Minibinder design against a bacterial Rrf2 family transcriptional regulator

Target, the Rrf2 family regulator: MRISTKGRYALRVMIDLARNRKEGFVKLQELSARQQISEKYLEGILGTLVRGKLLEGARGKGGGYRLNVDPEDCSVWQILSLMETSVAPVSCLDDEVNKCSRAKTCVTLPVWKELDTMIRDYLDNVKLDQFVRNTPESEGKVPDDKNWNCGL

Starting minibinder: SKELLLELAELLKDRFLEILKKFGLKPDEVPYQIYELAENAEEEDVVETFDEVVELGAEYLFKLEKAAKKMGSKEFKKETDDVADLVQEIADKV

Folding the sequences together gives this model.
């Protein structure tokens, strides 16, 4: 299982928009500046989130992006499942139909199915609003390195 | 494959170096670090390394996009947009 850079960036921008919800629509340039991610690259990620109905985009003057969901109702699972091909612990579980020729006799498959369920349940219980209520102060509790968010 | 990783990482490095030279920017180690990631990758780590190249590429491209805005150069912006397409192509391998 691996959460890609695309998945981590999507989560970061969703948290940013949740924390800055009072601003209304947030411009691409502002998100890019705060996250230090290429505007052009980030535009692709935001497009996927809009198509997935987690964000609302508005074109033209005064446009930008804002949450299309309540932070209390949006989980990390929802965000990552839009961005990642699979978050399953083994490739046998990447699709809803197991394509492994040994599926009926695989003695370890029940272990991986249980782990897959645990992963989904955990991530689905981590809601965006958890990141809003306890925004840390920047006085050295958060590393200066922007890669510290790579773990989730 | 590692061959494709090396090819795309080298292209990305070269495009960044061309931009630095063409628009009079200071030399920077990041383009070489991107290529070094690909050089040092083991075959079993190729997908992970594609993703690391994407991360460094997207972050360095932010720096160049900021410089392009400050200079007001349409040509500079066009170059950064083209590199963004390359970063997206690399990301599609993850």
């Amino acid at each position: 299982m691996r959460i890609s850079t695309k998945g981590r960036y999507a989560l970061r921008v969703m948290i940013d928009l949740a924390r800055n919800r009072k601003e209304g629509f947030v411009k691409l340039q502002e998100l890019s500046a705060r996250q230090q991610i290429s505007e052009k690259y980030l535009e692709g990620i935001l497009g996927t989130l809009v198509r997935g109905k987690l964000l609302e985009g508005a074109r033209g003057k005064g446009g930008g992006y804002r949450l299309n969901v309540d932070p209390e109702d949006c989980s990390v699972w929802q965000i990552l499942s839009l961005m990642e091909t699979s978050v399953a612990p083994v490739s046998c579980l990447d699709d809803e139909v197991n394509k492994c020729s040994r599926a009926k006799t695989c003695v370890t498959l029940p272990v991986w199915k249980e782990l897959d369920t645990m992963i989904r349940d955990y991530l689905d219980n981590v809601k965006l609003d958890q990141f809003v209520r306890n925004t840390p102060e920047s006085e050295g509790k958060v590393p200066d390195d922007k890669n510290w968010n790579c773990g989730l | 494959s590692k061959e494709l990783l090396l090819e795309l990482a080298e292209l990305l490095k070269d495009r960044f170096l061309e931009i630095l030279k063409k628009f009079g920017l200071k030399p920077d180690e990041v383009p070489y670090q991107i290529y070094e990631l690909a050089e040092n990758a083991e075959e079993e780590d190729v997908v992970e390394t594609f993703d690391e190249v994407v991360e460094l590429g997207a972050e360095y491209l932010f720096k160049l996009e900021k410089a392009a805005k400050k200079m007001g150069s349409k040509e500079f912006k066009k170059e950064t947009d083209d590199v963004a397409d390359l970063v997206q192509e690399i990301a599609d391998k993850v």

Every structure and outcome described here comes from computational prediction rather than measurement.

Round 1. In helix 3, the binder takes glutamine in place of Glu48, which forms a salt bridge with target Arg2, and valine in place of Ala58, which touches target Tyr41 and shares a backbone hydrogen bond with Ser38. With both mutations, the binder is predicted to grip the target better, and it becomes the incumbent. Gln48 stays against Arg2 without the salt bridge, while Val58 loses the hydrogen bond but meets target Tyr9, Ile37 and Tyr41. Fuller packing of this hydrophobic patch may explain the gain, though neither mutation is tested alone.

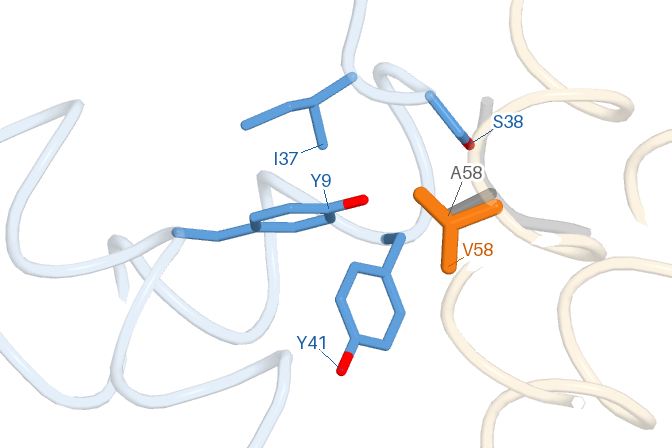
Valine (orange) in place of binder Ala58 (gray), with target Tyr9, Ile37, Ser38 and Tyr41 (blue). Here and below, any dashes link polar atoms that lie close in one sampled model; the text counts only contacts that most of the models share.

Round 2. Isoleucine goes in place of Asp51, which rests on target Ser4 and hydrogen-bonds to Thr5, and methionine in place of Leu61, which touches target Ser38. If these are engineered into the binder, the target is expected to find it a far looser partner. No reliable complex emerges. Isoleucine cannot form side-chain hydrogen bonds, a plausible cause, but this round cannot separate the mutations.

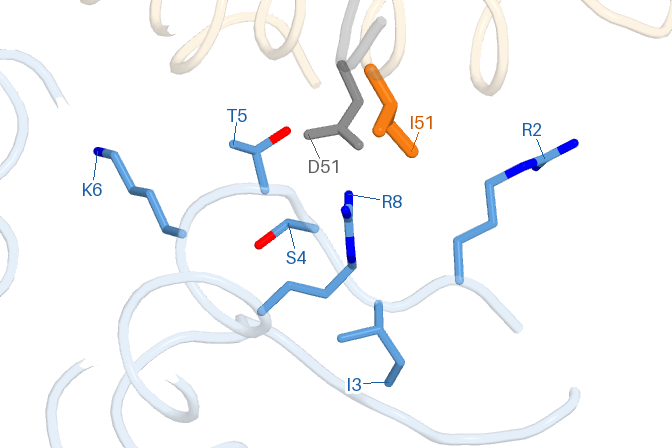
Isoleucine in place of binder Asp51, with target Arg2, Ser4, Thr5 and Arg8.

Round 3. The binder receives lysine in place of Glu59, which grazes target Tyr9, and arginine in place of Glu65, which hydrogen-bonds to target Ser38 and the backbone of Glu39 and Lys40. The change seems to hurt predicted binding badly. The binder's placement becomes uncertain. Arginine probably cannot stand in for a carboxylate that accepts hydrogen bonds, though either charge reversal could contribute.

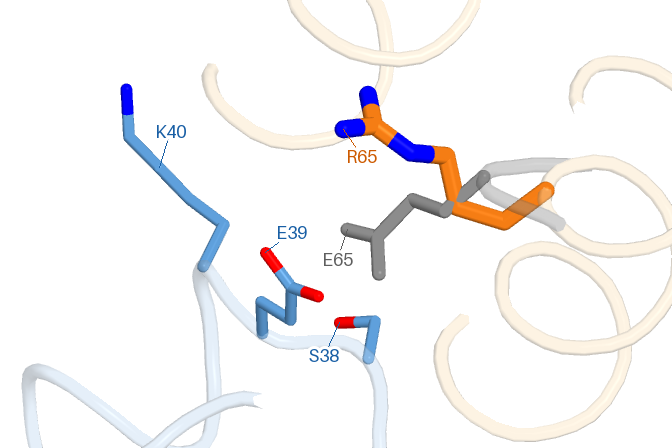
Arginine in place of binder Glu65, with target Ser38, Glu39 and Lys40.

Round 4. Methionine in place of Leu61, the residue against target Ser38, is now tried alone. In the prediction, it appears to be neutral, and the incumbent stays. Met61 keeps that contact, and binder Asp81 reaches target Lys40. This tolerance points to Ile51 as the main problem in round 2.

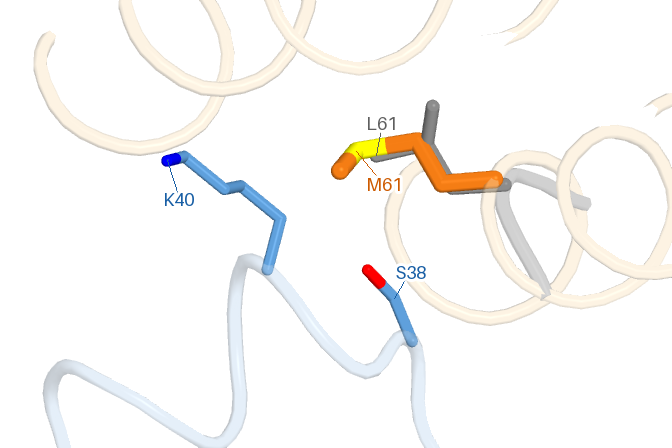
Methionine in place of binder Leu61, with target Ser38 and Lys40.

Round 5. Tyrosine goes in place of Val58, which sits on target Tyr9, Ile37 and Tyr41, and glutamate in place of Phe62, which covers target Ala33, Gln36 and Ile37. This pair within the binding region strongly disfavors modelled binding. There is no dependable pose to inspect, but tyrosine may crowd the patch, and glutamate puts a charge where a nonpolar ring lay.

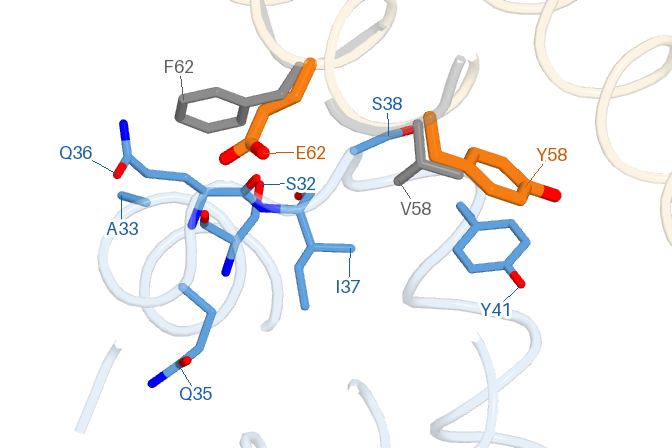
Tyrosine in place of binder Val58 and glutamate in place of Phe62, overlaid on the incumbent's pose, with target Ala33, Gln36, Ile37 and Tyr41.

Round 6. Isoleucine in place of Val58 adds one carbon against target Tyr9, Ile37 and Tyr41. With it, the binder is predicted to grip the target worse. Ile58 keeps these partners, but binder Val54 loses target Thr5 and Tyr41, and binder Gln48 loses target Arg2. The extra bulk may lift that stretch of helix 3 away.

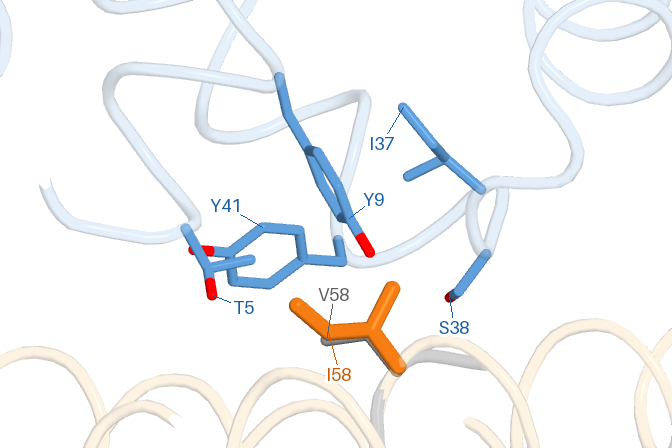
Isoleucine in place of binder Val58, with target Thr5, Tyr9, Ile37 and Tyr41.

Round 7. Serine goes in place of Glu59, which only brushes target Tyr9. If this mutation is made, the target is expected to find the binder an essentially unchanged partner, so Glu59 stays. Ser59 makes no lasting contact, suggesting that the glutamate contributes little.

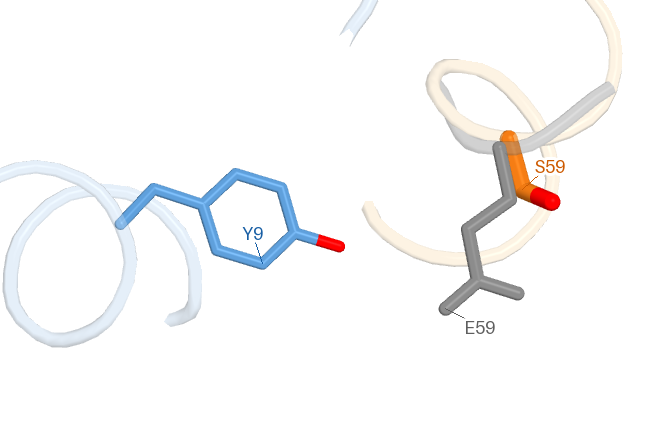
Serine in place of binder Glu59, with target Tyr9.

Round 8. Asparagine goes in place of Asp51, which lies against target Ser4 and Thr5 and hydrogen-bonds to the latter's backbone and side chain. The change seems to hurt computed binding greatly. Asn51 keeps Ser4 and the hydrogen bonds involving backbone, but loses the packing on Thr5 and the bond between their side chains. New contacts from binder Val87 to target Tyr41 and binder Asp92 to target Lys6 do not compensate. Since the two residues are similar in shape, the charged carboxylate is probably what matters.

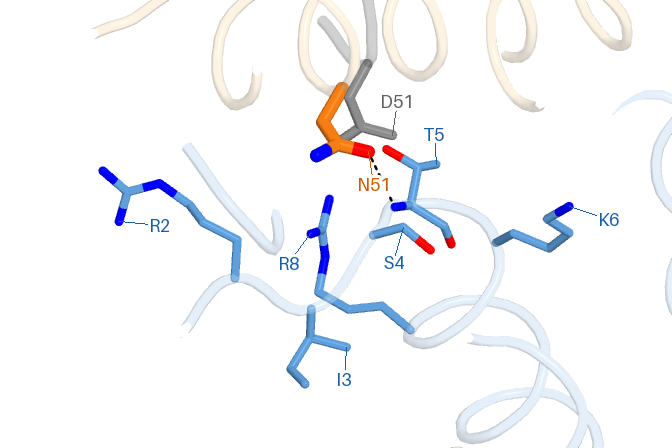
Asparagine in place of binder Asp51, with target Ser4, Thr5, Lys6 and Arg8.

Round 9. The binder takes asparagine in place of Glu59, at the fringe of target Tyr9. The mutation appears neutral for predicted binding and is not kept. Both Asn59 and binder Glu55 now hydrogen-bond to Tyr9. Such bonds at the rim may merely replace bonds to water.

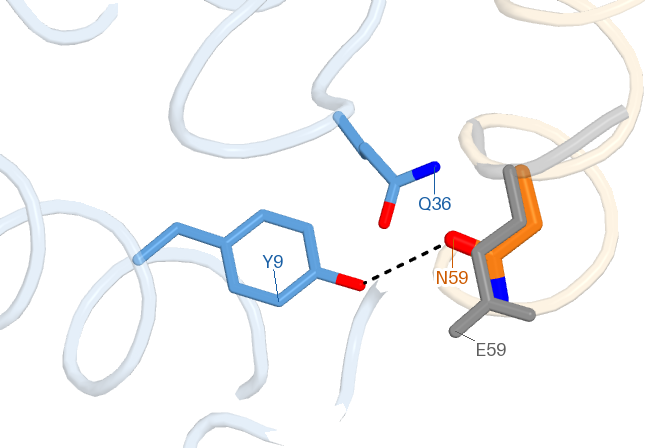
Asparagine in place of binder Glu59, with target Tyr9 and Gln36.

Round 10. Methionine goes in place of Glu55, which touches target Thr5 and forms a salt bridge with Arg8, and aspartate in place of Glu65, which hydrogen-bonds along target Ser38 to Lys40. Together these interface mutations strongly disfavor modelled binding. Met55 touches target Thr5 and Leu152 but cannot form the salt bridge, and the shorter Asp65 keeps only the bond to the Glu39 backbone. Either loss could be responsible.

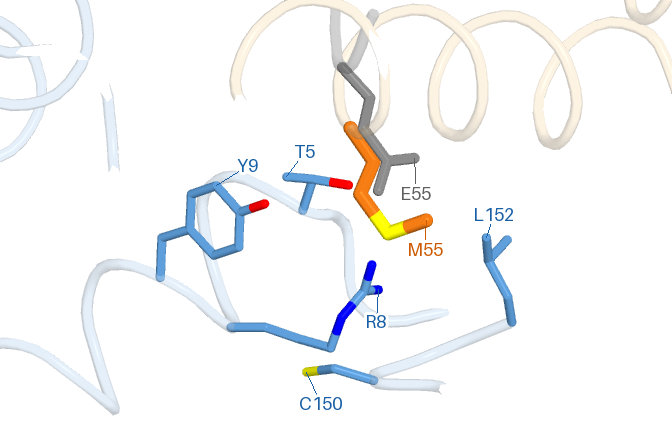
Methionine in place of binder Glu55, with target Thr5, Arg8, Tyr9 and Leu152.

Round 11. Methionine goes in place of Val58, on target Tyr9, Ile37 and Tyr41, and glutamate in place of Asp85, a helix 4 residue that skims target Lys40. With these, the binder is predicted to grip the target far worse. Met58 adds target Ser38, but binder Asp51 loses a backbone hydrogen bond to target Thr5, and binder Val54 and Phe62 part from target Thr5 and Ala33, respectively. Glu85 has no stable partner. Crowding at position 58 would fit round 6, though Glu85 may share the blame.

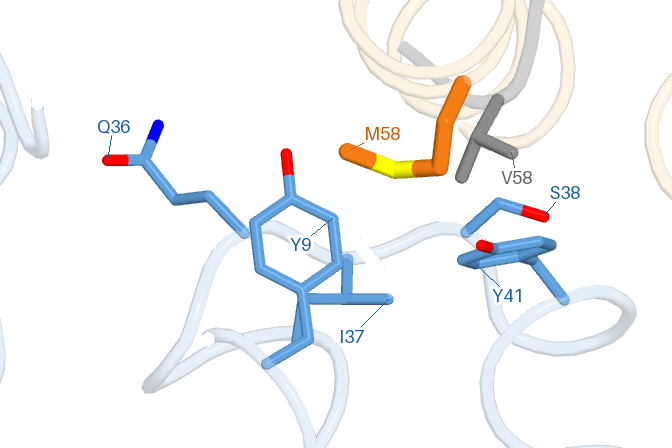
Methionine in place of binder Val58, with target Tyr9, Ile37, Ser38 and Tyr41.

Round 12. Leucine goes in place of Phe62, on target Ala33, Gln36 and Ile37, and proline in place of Gln88, which lightly touches target Tyr41. If both are built in, the target is expected to find the binder a much looser partner. No trustworthy pose results. Proline may distort helix 4, and leucine may cover less of the target than the aromatic ring.

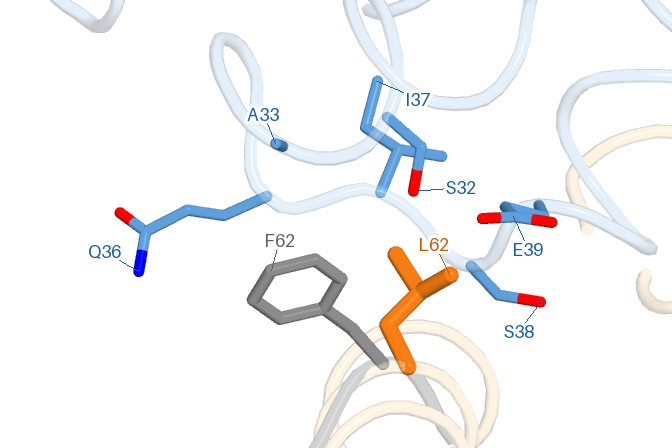
Leucine in place of binder Phe62, overlaid on the incumbent's pose, with target Ala33, Gln36 and Ile37.

Round 13. Arginine goes in place of Gln48, which leans on target Arg2, and aspartate in place of Glu55, the partner of target Thr5 and Arg8. The pair appears to compromise predicted binding severely. Arg48 loses contact, perhaps repelled by Arg2. Asp55 keeps the salt bridge and hydrogen-bonds to target Thr5 and Tyr9, but binder Asp51 pairs with Arg2 and gives up much of its hold on Thr5. That loss echoes round 8, and either mutation could cause it.

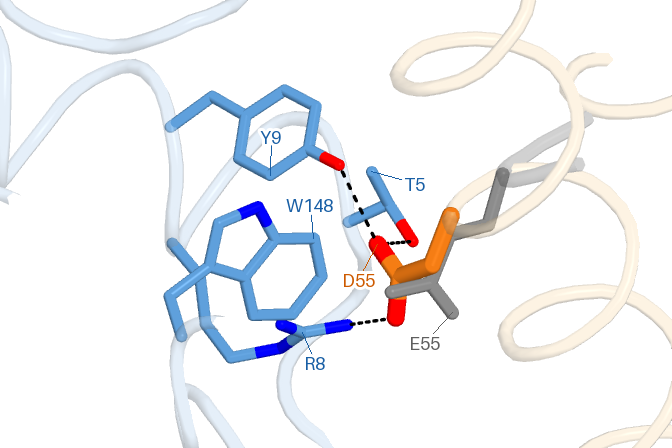
Aspartate in place of binder Glu55, with target Thr5, Arg8 and Tyr9.

Round 14. Methionine goes in place of Tyr60, a helix 3 residue with no consistent target contact. This mutation favors modelled binding, and the variant becomes the incumbent. Met60 has no consistent contact either, so the contacts do not explain the gain; an effect on the binder's own packing is possible.

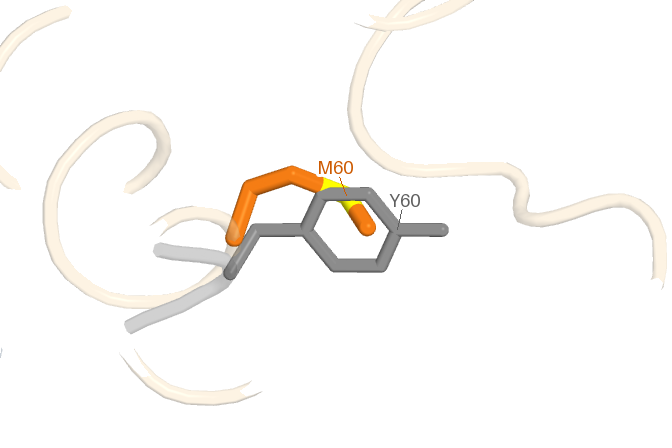
Methionine in place of binder Tyr60, with no target residue near enough to draw.

Round 15. Glutamate goes in place of Leu4 in helix 1 and threonine in place of Val30 in helix 2; neither binder residue steadily touches the target. With these, the binder is predicted to grip the target about the same, and the incumbent stays. The new residues also remain off the interface, which probably explains the result.

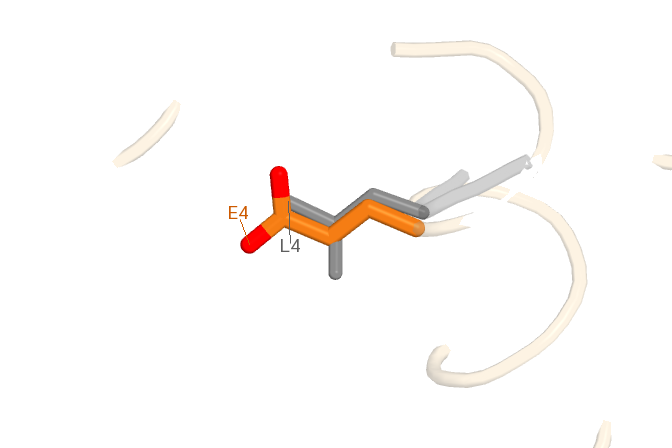
Glutamate in place of binder Leu4, with no target residue near enough to draw.

The best design carries Gln48, Val58 and Met60, from rounds 1 and 14, and is predicted to bind far better than the starting minibinder.

Final sequence: SKELLLELAELLKDRFLEILKKFGLKPDEVPYQIYELAENAEEEDVVQTFDEVVELGVEMLFKLEKAAKKMGSKEFKKETDDVADLVQEIADKV

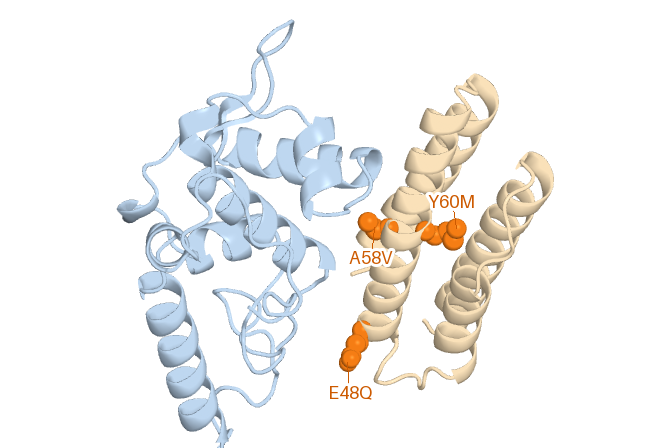
The final complex, with the target pale blue, the binder pale orange and the mutated side chains as orange spheres.

The predictions favor an interface carried by binder helix 3, with acidic residues flanking a hydrophobic center. Asp51 hydrogen-bonds to target Thr5, and even asparagine is a poor substitute. Glu55 pairs with target Arg8, and Glu65 holds the target loop from Ser38 to Lys40; both seem best left as glutamate, though each is changed only alongside another mutation. In the center, position 58 favors a small hydrophobic side chain, valine, against target Tyr9, Ile37 and Tyr41, and every variant with something larger there fares worse. Binder Val54, Leu61 and Phe62 pack around it, with methionine tolerated at 61 and the ring at 62 probably worth keeping. At the edges, binder Gln48, Lys69 and Ala84 meet target Arg2, Glu39 and Lys40, respectively. Position 59 accepts several polar residues, and methionine is favored over tyrosine at 60. On the weaker evidence of paired mutations, the predictions discourage arginine at 48 or 65, a negative charge at 62 and proline within helix 4.